Mutating a nanobody against a bacterial HD domain protein

The target is a bacterial HD domain-containing protein, or possibly one domain of it. The site is a patch of helices and adjoining loops that mixes acidic and nonpolar side chains.

Target sequence: MELKDQYFHSLLKYTKALSVALGFRDLLTHLHSKRVMGLSVQIGKHFGLSNNEINILKIAAEFHDIGKIGIPDHILLKSSAFDEDEWSIMKQHSEIGEKILASAEVKGAQHVALIVRHHHEYYNGLGYPDKLAGKNIPVCARIISIADSYDAMAETRSYSRRRAHSEIMDILHQESGTKHDPELIAVFSEIIETSQYKAGHFNPV

Starting nanobody: QVQLVESGGGLVQAEGSLRLSCLVSGDFDSAKYMGWYRQAPGKQREFVARIFKSGSTRYADSVRGRFTISKDNSKKTLYLQMGSLQPEDTAVYYCRLAGDKPYWGQGTQVTVSS

In silico complex, binder last:
């Protein structure tokens, strides 16, 4: 899909307003989204995405969690692990995010929405919501999945401890070919070592 | 140990073609990916093209449609076919192999005259 400058500007304006709204509800999601966008763009550039694909990736990565605006507070803000029912509700953020972004009557919005829908698909087809596998998953969604997983493990969360960089990389390498695209993991492994988004030294909490 | 030796650079007129080669001594078959990068004077080294173990290829926007990356496993050689060359393609071109660690060649100069 090709995104002309005028349509990119309109889509950016629409999504910026949504970002501000989400930030008032969940600052940690906003900061996470900024880091995921930055890291996703680094992966995409080194992988060799076109400028048009990078533009789409920027928007999709920054707003991949916008669907959390539709998740009830008692689930979204929970400080402990989710049970089965709560997890089922939280998973809906990918589809809610798609609906929010697709509601913009701006060219390119449907493409961004599709990427957001699929950013939790697993390369082996065991993810959600549609259980897409392999190259059937949009490339930008496969990139965001890696960046999202890395940042989620690197940052302190209300329900989990942050992990050291070496531990995160061990997990991602073991997930290569299952959760994550092995070609993208290979590129990520190279770029992350000099990235500003590399996880810092782990200190016990 | 892996060593990479580039060849095929030189002086060419605009719109001309060149084929770069990168001979790999050492472990070629276990590489996660291989690629070409370039560095113009006073600029940072930039990505040009990549080929993954699967055979998938990727290209920088500035060369897409004009350059083709390929490899010959039996000759342990990586190629870059460069067509429709422009003066802005002038750079030192480096071969890269992503094995157990990153390996770089010494580079080969490509100069495109207007």
């Amino acid at each position: 899909m090709e995104l002309k400058d005028q349509y990119f500007h309109s889509l950016l304006k629409y999504t910026k307003a949504l970002s501000v709204a989400l930030g008032f509800r969940d600052l940690l999601t906003h900061l996470h989204s900024k880091r995921v966008m930055g890291l996703s763009v680094q992966i995409g550039k080194h992988f060799g995405l076109s400028n048009n694909e990078i533009n789409i990736l920027k928007i999709a990565a920054e707003f991949h969690d916008i669907g959390k605006i539709g998740i009830p507070d008692h689930i979204l803000l929970k400080s402990s692990a989710f049970d089965e029912d709560e997890w089922s509700i939280m998973k809906q953020h990918s589809e809610i995010g798609e609906k929010i972004l697709a509601s913009a009557e701006v060219k390119g919005a449907q493409h961004v929405a599709l990427i957001v829908r699929h950013h939790h698909e697993y390369y082996n087809g065991l993810g959600y919501p549609d259980k897409l596998a392999g190259k059937n998953i949009p490339v930008c969604a496969r990139i965001i999945s890696i960046a999202d997983s890395y940042d989620a493990m690197a940052e302190t969360r209300s329900y989990s401890r942050r992990r050291a960089h070496s531990e995160i990389m061990d997990i991602l390498h073991q997930e290569s070919g299952t959760k994550h695209d092995p070609e993208l993991i290979a590129v990520f492994s190279e770029i992350i070592e000099t990235s500003q988004y590399k996880a810092g030294h782990f200190n016990p909490v | 140990q892996v060593q990479l030796v580039e060849s095929g650079g030189g002086l060419v007129q605009a719109e001309g073609s060149l084929r770069l080669s990168c001979l790999v001594s050492g472990d070629f078959d276990s590489a996660k990916y291989m690629g070409w990068y370039r560095q113009a004077p006073g600029k940072q080294r930039e990505f040009v093209a990549r080929i993954f173990k699967s055979g998938s290829t990727r290209y920088a926007d500035s060369v897409r449609g004009r350059f083709t990356i390929s490899k010959d496993n039996s000759k342990k050689t990586l190629y870059l076919q460069m067509g429709s060359l422009q003066p802005e393609d002038t750079a030192v071109y480096y071969c890269r192999l992503a094995g157990d660690k990153p390996y770089w060649g010494q580079g080969t100069q490509v100069t495109v005259s207007s």

Residues are numbered sequentially along each chain, not by an antibody scheme. On the target, His46, Phe47, Asn51, Glu53, Glu183, Ala186, Val187 and Glu190 lie in helices, while Gly48, Leu49, Ser50 and Lys135 lie in loops. All structures and outcomes here are computed rather than measured, with each effect judged by comparing modelled interfaces. Each variant is built on and compared with the baseline, the best design so far.

1. Arg58Met changes a CDR2 residue that rests against target Phe47. The variant is predicted to bind worse and has no reliable modelled position on the target. Methionine is long and flexible but uncharged, so arginine's polar tip may matter as well as its carbon chain.

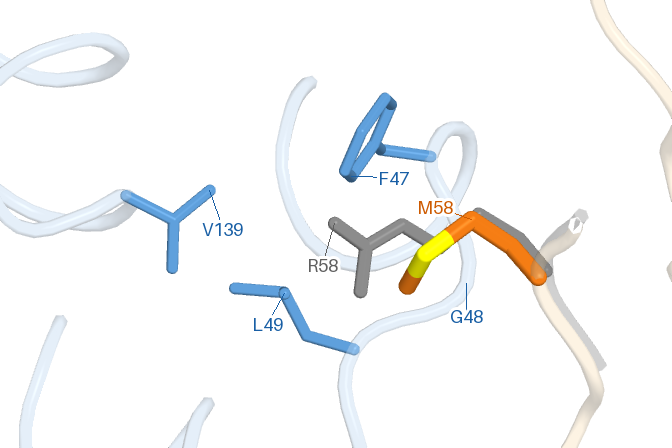
Arg58Met near target Phe47, Gly48 and Leu49, with the old side chain gray, the new one orange and target residues blue. In every panel, a dashed line is a polar contact in that particular model; some don't hold up in repeat predictions, and the text doesn't count them.

2. Tyr33Trp, Phe52His and Tyr59Val come together. In CDR1, Tyr33 touches target Ala186 and Val187 and hydrogen-bonds to Glu190. In CDR2, Phe52 lies against target Phe47, Glu183 and Val187, while Tyr59 grazes Gly48. The combination is predicted to weaken binding, and its placement is uncertain. Losing a hydroxyl at 33 or adding polarity at 52 could be responsible, but the effects cannot be separated.

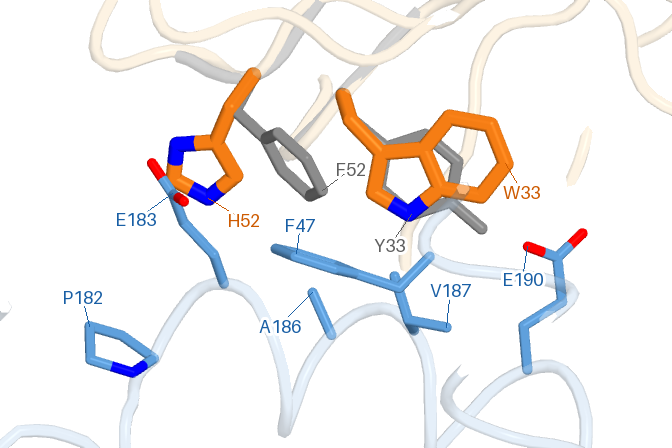
Tyr33Trp and Phe52His, overlaid on the baseline pose, near target Phe47, Glu183, Val187 and Glu190.

3. Arg50Trp, Phe52Lys and Arg58Trp alter three CDR2 residues. Arg50 hydrogen-bonds to the backbone of target His46, and the other two both touch target Phe47. This variant is predicted to bind worse, with no dependable pose. Two bulky rings may crowd the interface, and lysine brings a charge to a largely nonpolar contact.

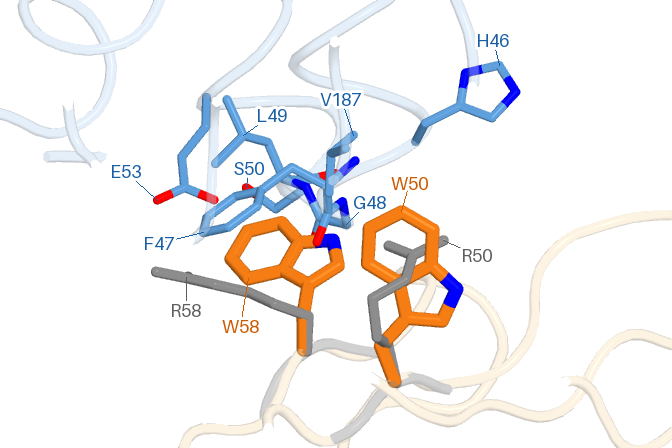
Arg50Trp and Arg58Trp, overlaid on the baseline pose, near target His46, Phe47 and Glu53.

4. Tyr33Lys replaces the ring that meets target Ala186, Val187 and Glu190. It is predicted to weaken binding and leaves the docking unresolved. Lysine could in principle pair with the glutamate, but it probably cannot cover the two nonpolar residues as a flat ring does.

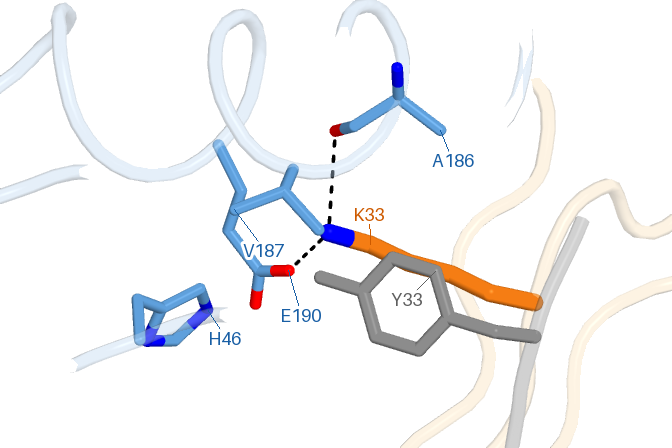
Tyr33Lys beside target His46, Ala186, Val187 and Glu190.

5. Asp29Pro in CDR1 joins Ala98Arg and Asp100Asn in CDR3. None of the old residues touches the target consistently. The variant is predicted to bind far better and becomes the baseline. Arg98 lies against target Glu190 and forms a salt bridge with it, and binder Tyr33 gains a hydrogen bond to target His46. Pro29 and Asn100 still make no lasting contact. Removing two negative charges may suit this acidic site, though no single mutation can take the credit.

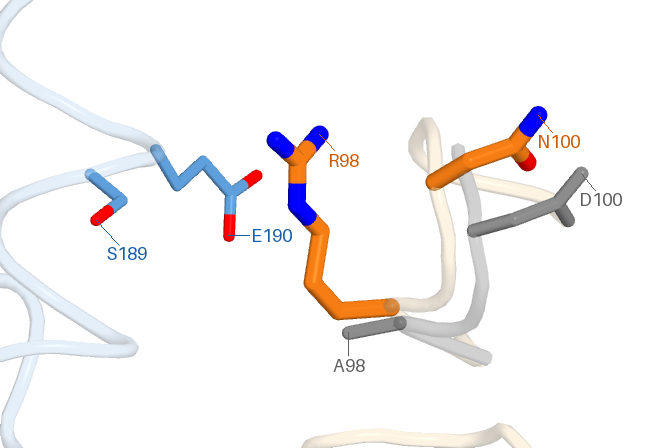
Ala98Arg and Asp100Asn near target Ser189 and Glu190.

6. Arg50Tyr, Ser54Asn and Arg98Lys change the residues that bond to the target's His46 backbone, Glu183 and Glu190, respectively. Together they are predicted to weaken binding greatly, and no convincing pose emerges. Each replacement can still donate a hydrogen bond, but perhaps not at the required distance and angle.

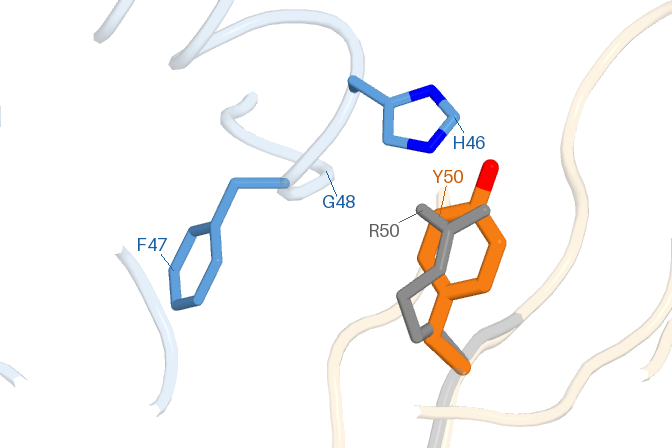
Arg50Tyr, overlaid on the baseline pose, near target His46, Phe47 and Gly48.

7. Pro102Arg changes a CDR3 residue that only brushes target Glu190. The variant is predicted to bind far worse, even though Arg102 hydrogen-bonds to the backbone of that glutamate. The contacts do not explain the loss. One possibility is that proline, whose ring restricts the backbone, helps hold CDR3 in shape.

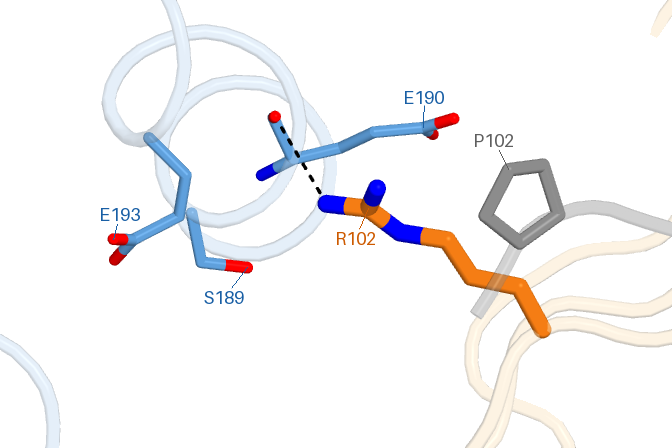
Pro102Arg near target Ser189, Glu190 and Glu193.

8. Arg58Tyr replaces a side chain that, in the current baseline, touches target Phe47 and Gly48 and forms a salt bridge with Glu53. Binding is predicted to weaken sharply, and the model cannot place the variant with confidence. Tyrosine, like methionine, lacks a positive charge, which suggests that this position needs both reach and charge.

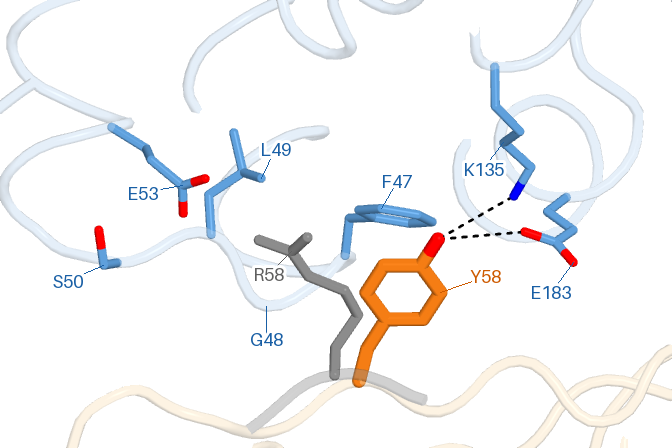
Arg58Tyr near target Phe47, Gly48 and Glu53.

9. Arg98Phe puts an aromatic ring in place of the arginine paired with target Glu190. The variant is predicted to bind worse. Phe98 still touches the glutamate but forms no salt bridge, and a large nonpolar ring may be an awkward neighbor for a carboxylate.

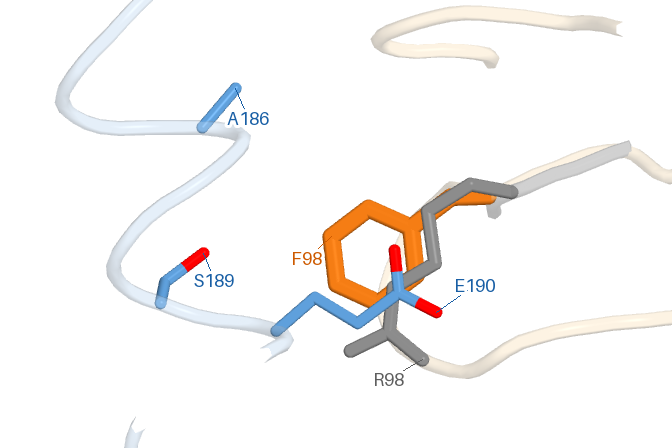
Arg98Phe near target Ala186, Ser189 and Glu190.

10. Tyr33Ser shortens a residue that now hydrogen-bonds to target His46 and Glu190 and lies against His46, Ala186 and Val187. The mutation is predicted to weaken binding greatly, with no trustworthy pose. Serine keeps a hydroxyl, but without the ring it probably can neither reach those partners nor fill the space between them.

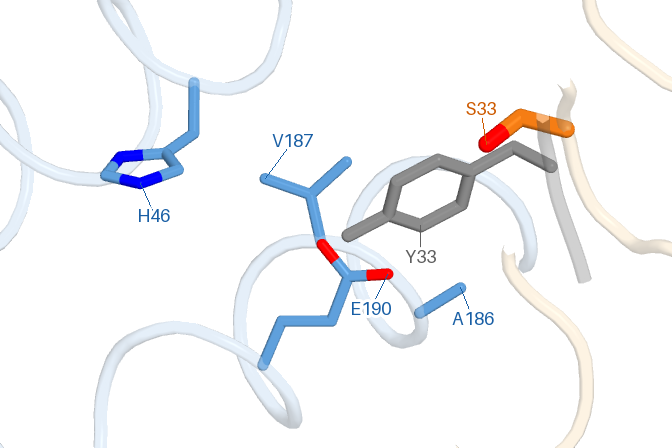
Tyr33Ser beside target His46, Ala186, Val187 and Glu190.

11. Tyr59Trp enlarges a CDR2 residue in marginal contact with target Gly48. This variant is predicted to bind worse. Trp59 makes the same faint contact, so the larger ring gains nothing visible, and the interface offers no clear reason for the decline.

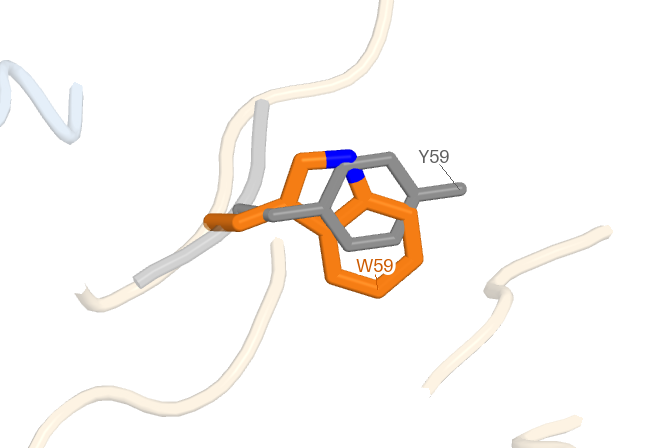
Tyr59Trp, with no target residue close enough to be drawn.

12. Ser54Pro changes a CDR2 serine that hydrogen-bonds to target Glu183. The variant is predicted to bind much worse, and its position on the target is uncertain. Proline has neither a hydroxyl nor a backbone NH to offer the glutamate, and it may also distort the loop.

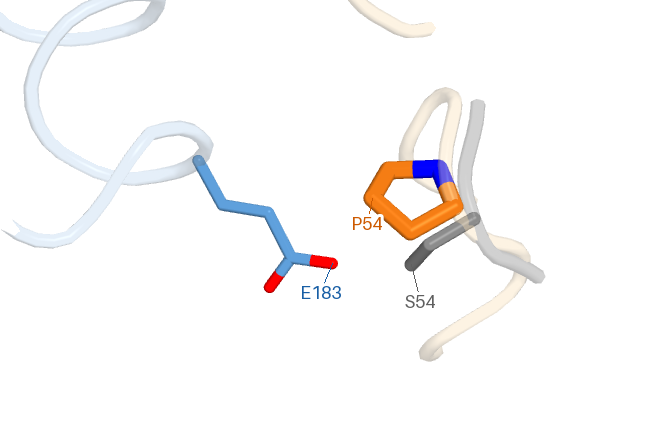
Ser54Pro, overlaid on the baseline pose, near target Glu183.

13. Arg98Lys, now on its own, exchanges the arginine that pairs with target Glu190 for another basic residue. It is predicted to weaken binding. Lys98 touches the glutamate without forming the salt bridge, so a positive charge at this position is apparently not enough in itself.

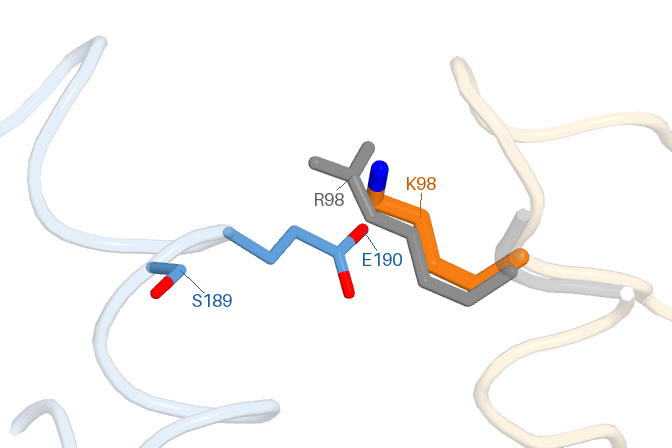
Arg98Lys near target Ser189 and Glu190.

14. Ser56Thr adds a methyl group to the other CDR2 serine that hydrogen-bonds to target Glu183. The mutation is predicted to strengthen binding and is carried into the baseline. Thr56 keeps the hydrogen bond. Its branched side chain may hold the hydroxyl more steadily while adding a little contact surface.

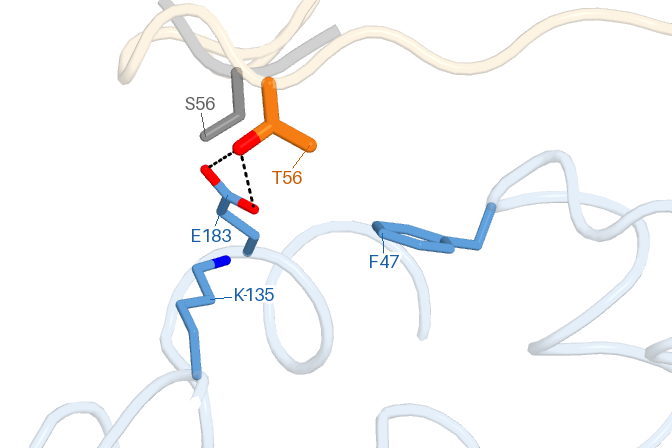
Ser56Thr near target Phe47, Lys135 and Glu183.

15. Tyr33Asn, Phe52Ile and Ser54Asn replace the two rings that meet target Val187, along with a serine bonded to Glu183. The variant is predicted to bind far worse and finds no reliable placement. The smaller side chains at 33 and 52 probably leave the nonpolar patch poorly covered, though the three effects cannot be told apart.

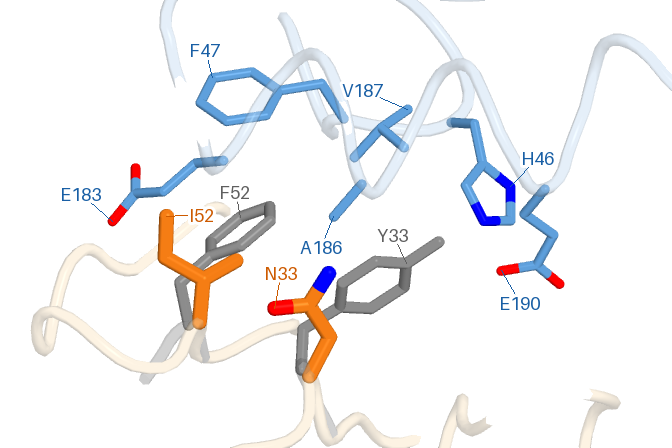
Tyr33Asn and Phe52Ile, overlaid on the baseline pose, near target His46, Phe47, Val187 and Glu190.

16. Arg98Pro replaces the arginine salt-bridged to target Glu190 with a compact ring. The variant is predicted to bind better and becomes the baseline. Pro98 touches the glutamate without a salt bridge, and framework Asp61 loses a packing contact with target Asn51, so the contacts do not account for the gain. Proline may stiffen CDR3 in a favorable shape, a compensation that phenylalanine and lysine could not offer.

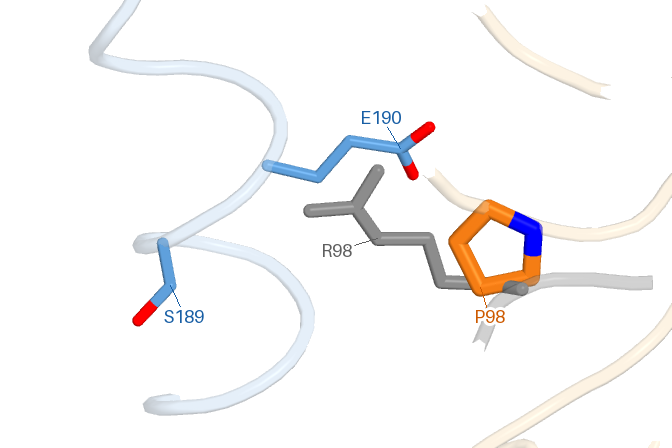
Arg98Pro near target Ser189 and Glu190.

17. Thr56Arg lengthens a residue that both rests against and hydrogen-bonds to target Glu183. It is predicted to weaken binding severely, leaving the pose in doubt. Arginine complements glutamate in charge, but it is probably too long for a spot that suits a short hydroxyl side chain. Nearby target Lys135 may also repel it.

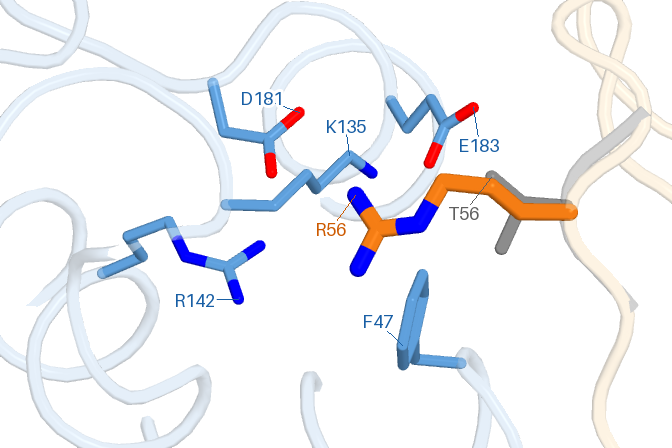
Thr56Arg, overlaid on the baseline pose, near target Lys135, Arg142, Asp181 and Glu183.

18. Gly99Trp adds a large side chain to a CDR3 residue whose backbone hydrogen-bonds to target Glu190. This variant is predicted to bind far worse. The hydrogen bond disappears, and Trp99 makes no consistent contact in its place. Glycine probably permits a backbone shape that tryptophan cannot easily adopt.

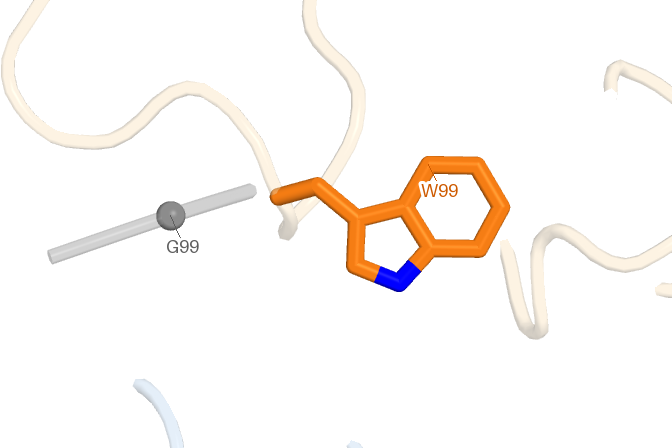
Gly99Trp, with no target residue close enough to be drawn.

The best design overall is variant 16, which differs from the start by Asp29Pro, Ser56Thr, Ala98Pro and Asp100Asn. It is predicted to bind far better than the starting nanobody, and its interface is modelled with confidence.

Final nanobody: QVQLVESGGGLVQAEGSLRLSCLVSGDFPSAKYMGWYRQAPGKQREFVARIFKSGTTRYADSVRGRFTISKDNSKKTLYLQMGSLQPEDTAVYYCRLPGNKPYWGQGTQVTVSS

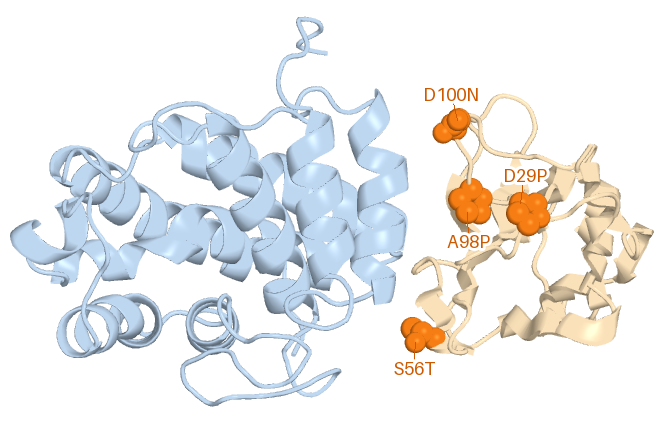
The final complex, with the target pale blue, the nanobody pale orange and the side chains that differ from the start shown as orange spheres.

The predictions favor a binder that covers the target's nonpolar patch with aromatic rings. Binder Tyr33 lies against target His46, Ala186 and Val187 while hydrogen-bonding to His46 and Glu190, and binder Phe52 covers target Phe47 and Val187. The case for Tyr33 is firmer, since Phe52 is only mutated in combination.

Around this core, the models favor polar side chains of the proper length. Target Glu183 takes short hydroxyl donors, Ser54 and Thr56. Binder Arg58 spans target Phe47, Gly48 and Leu49 and pairs with Glu53, while binder Arg50 bonds to the target's His46 backbone. Target Glu190 is met by an Arg96 salt bridge, the Gly99 backbone and Pro98, with Pro102 best retained behind them. Binder Lys32, Phe47 and Asp61 complete the rim, although their importance is untested.

The predictions argue against giving up the tyrosine at 33 or the arginine at 58, placing proline at 54, or adding bulk at 59 or 99. They also discourage adding arginine merely because a glutamate is near, as at 56 and 102. At this site, fit and loop shape appear to count for at least as much as charge.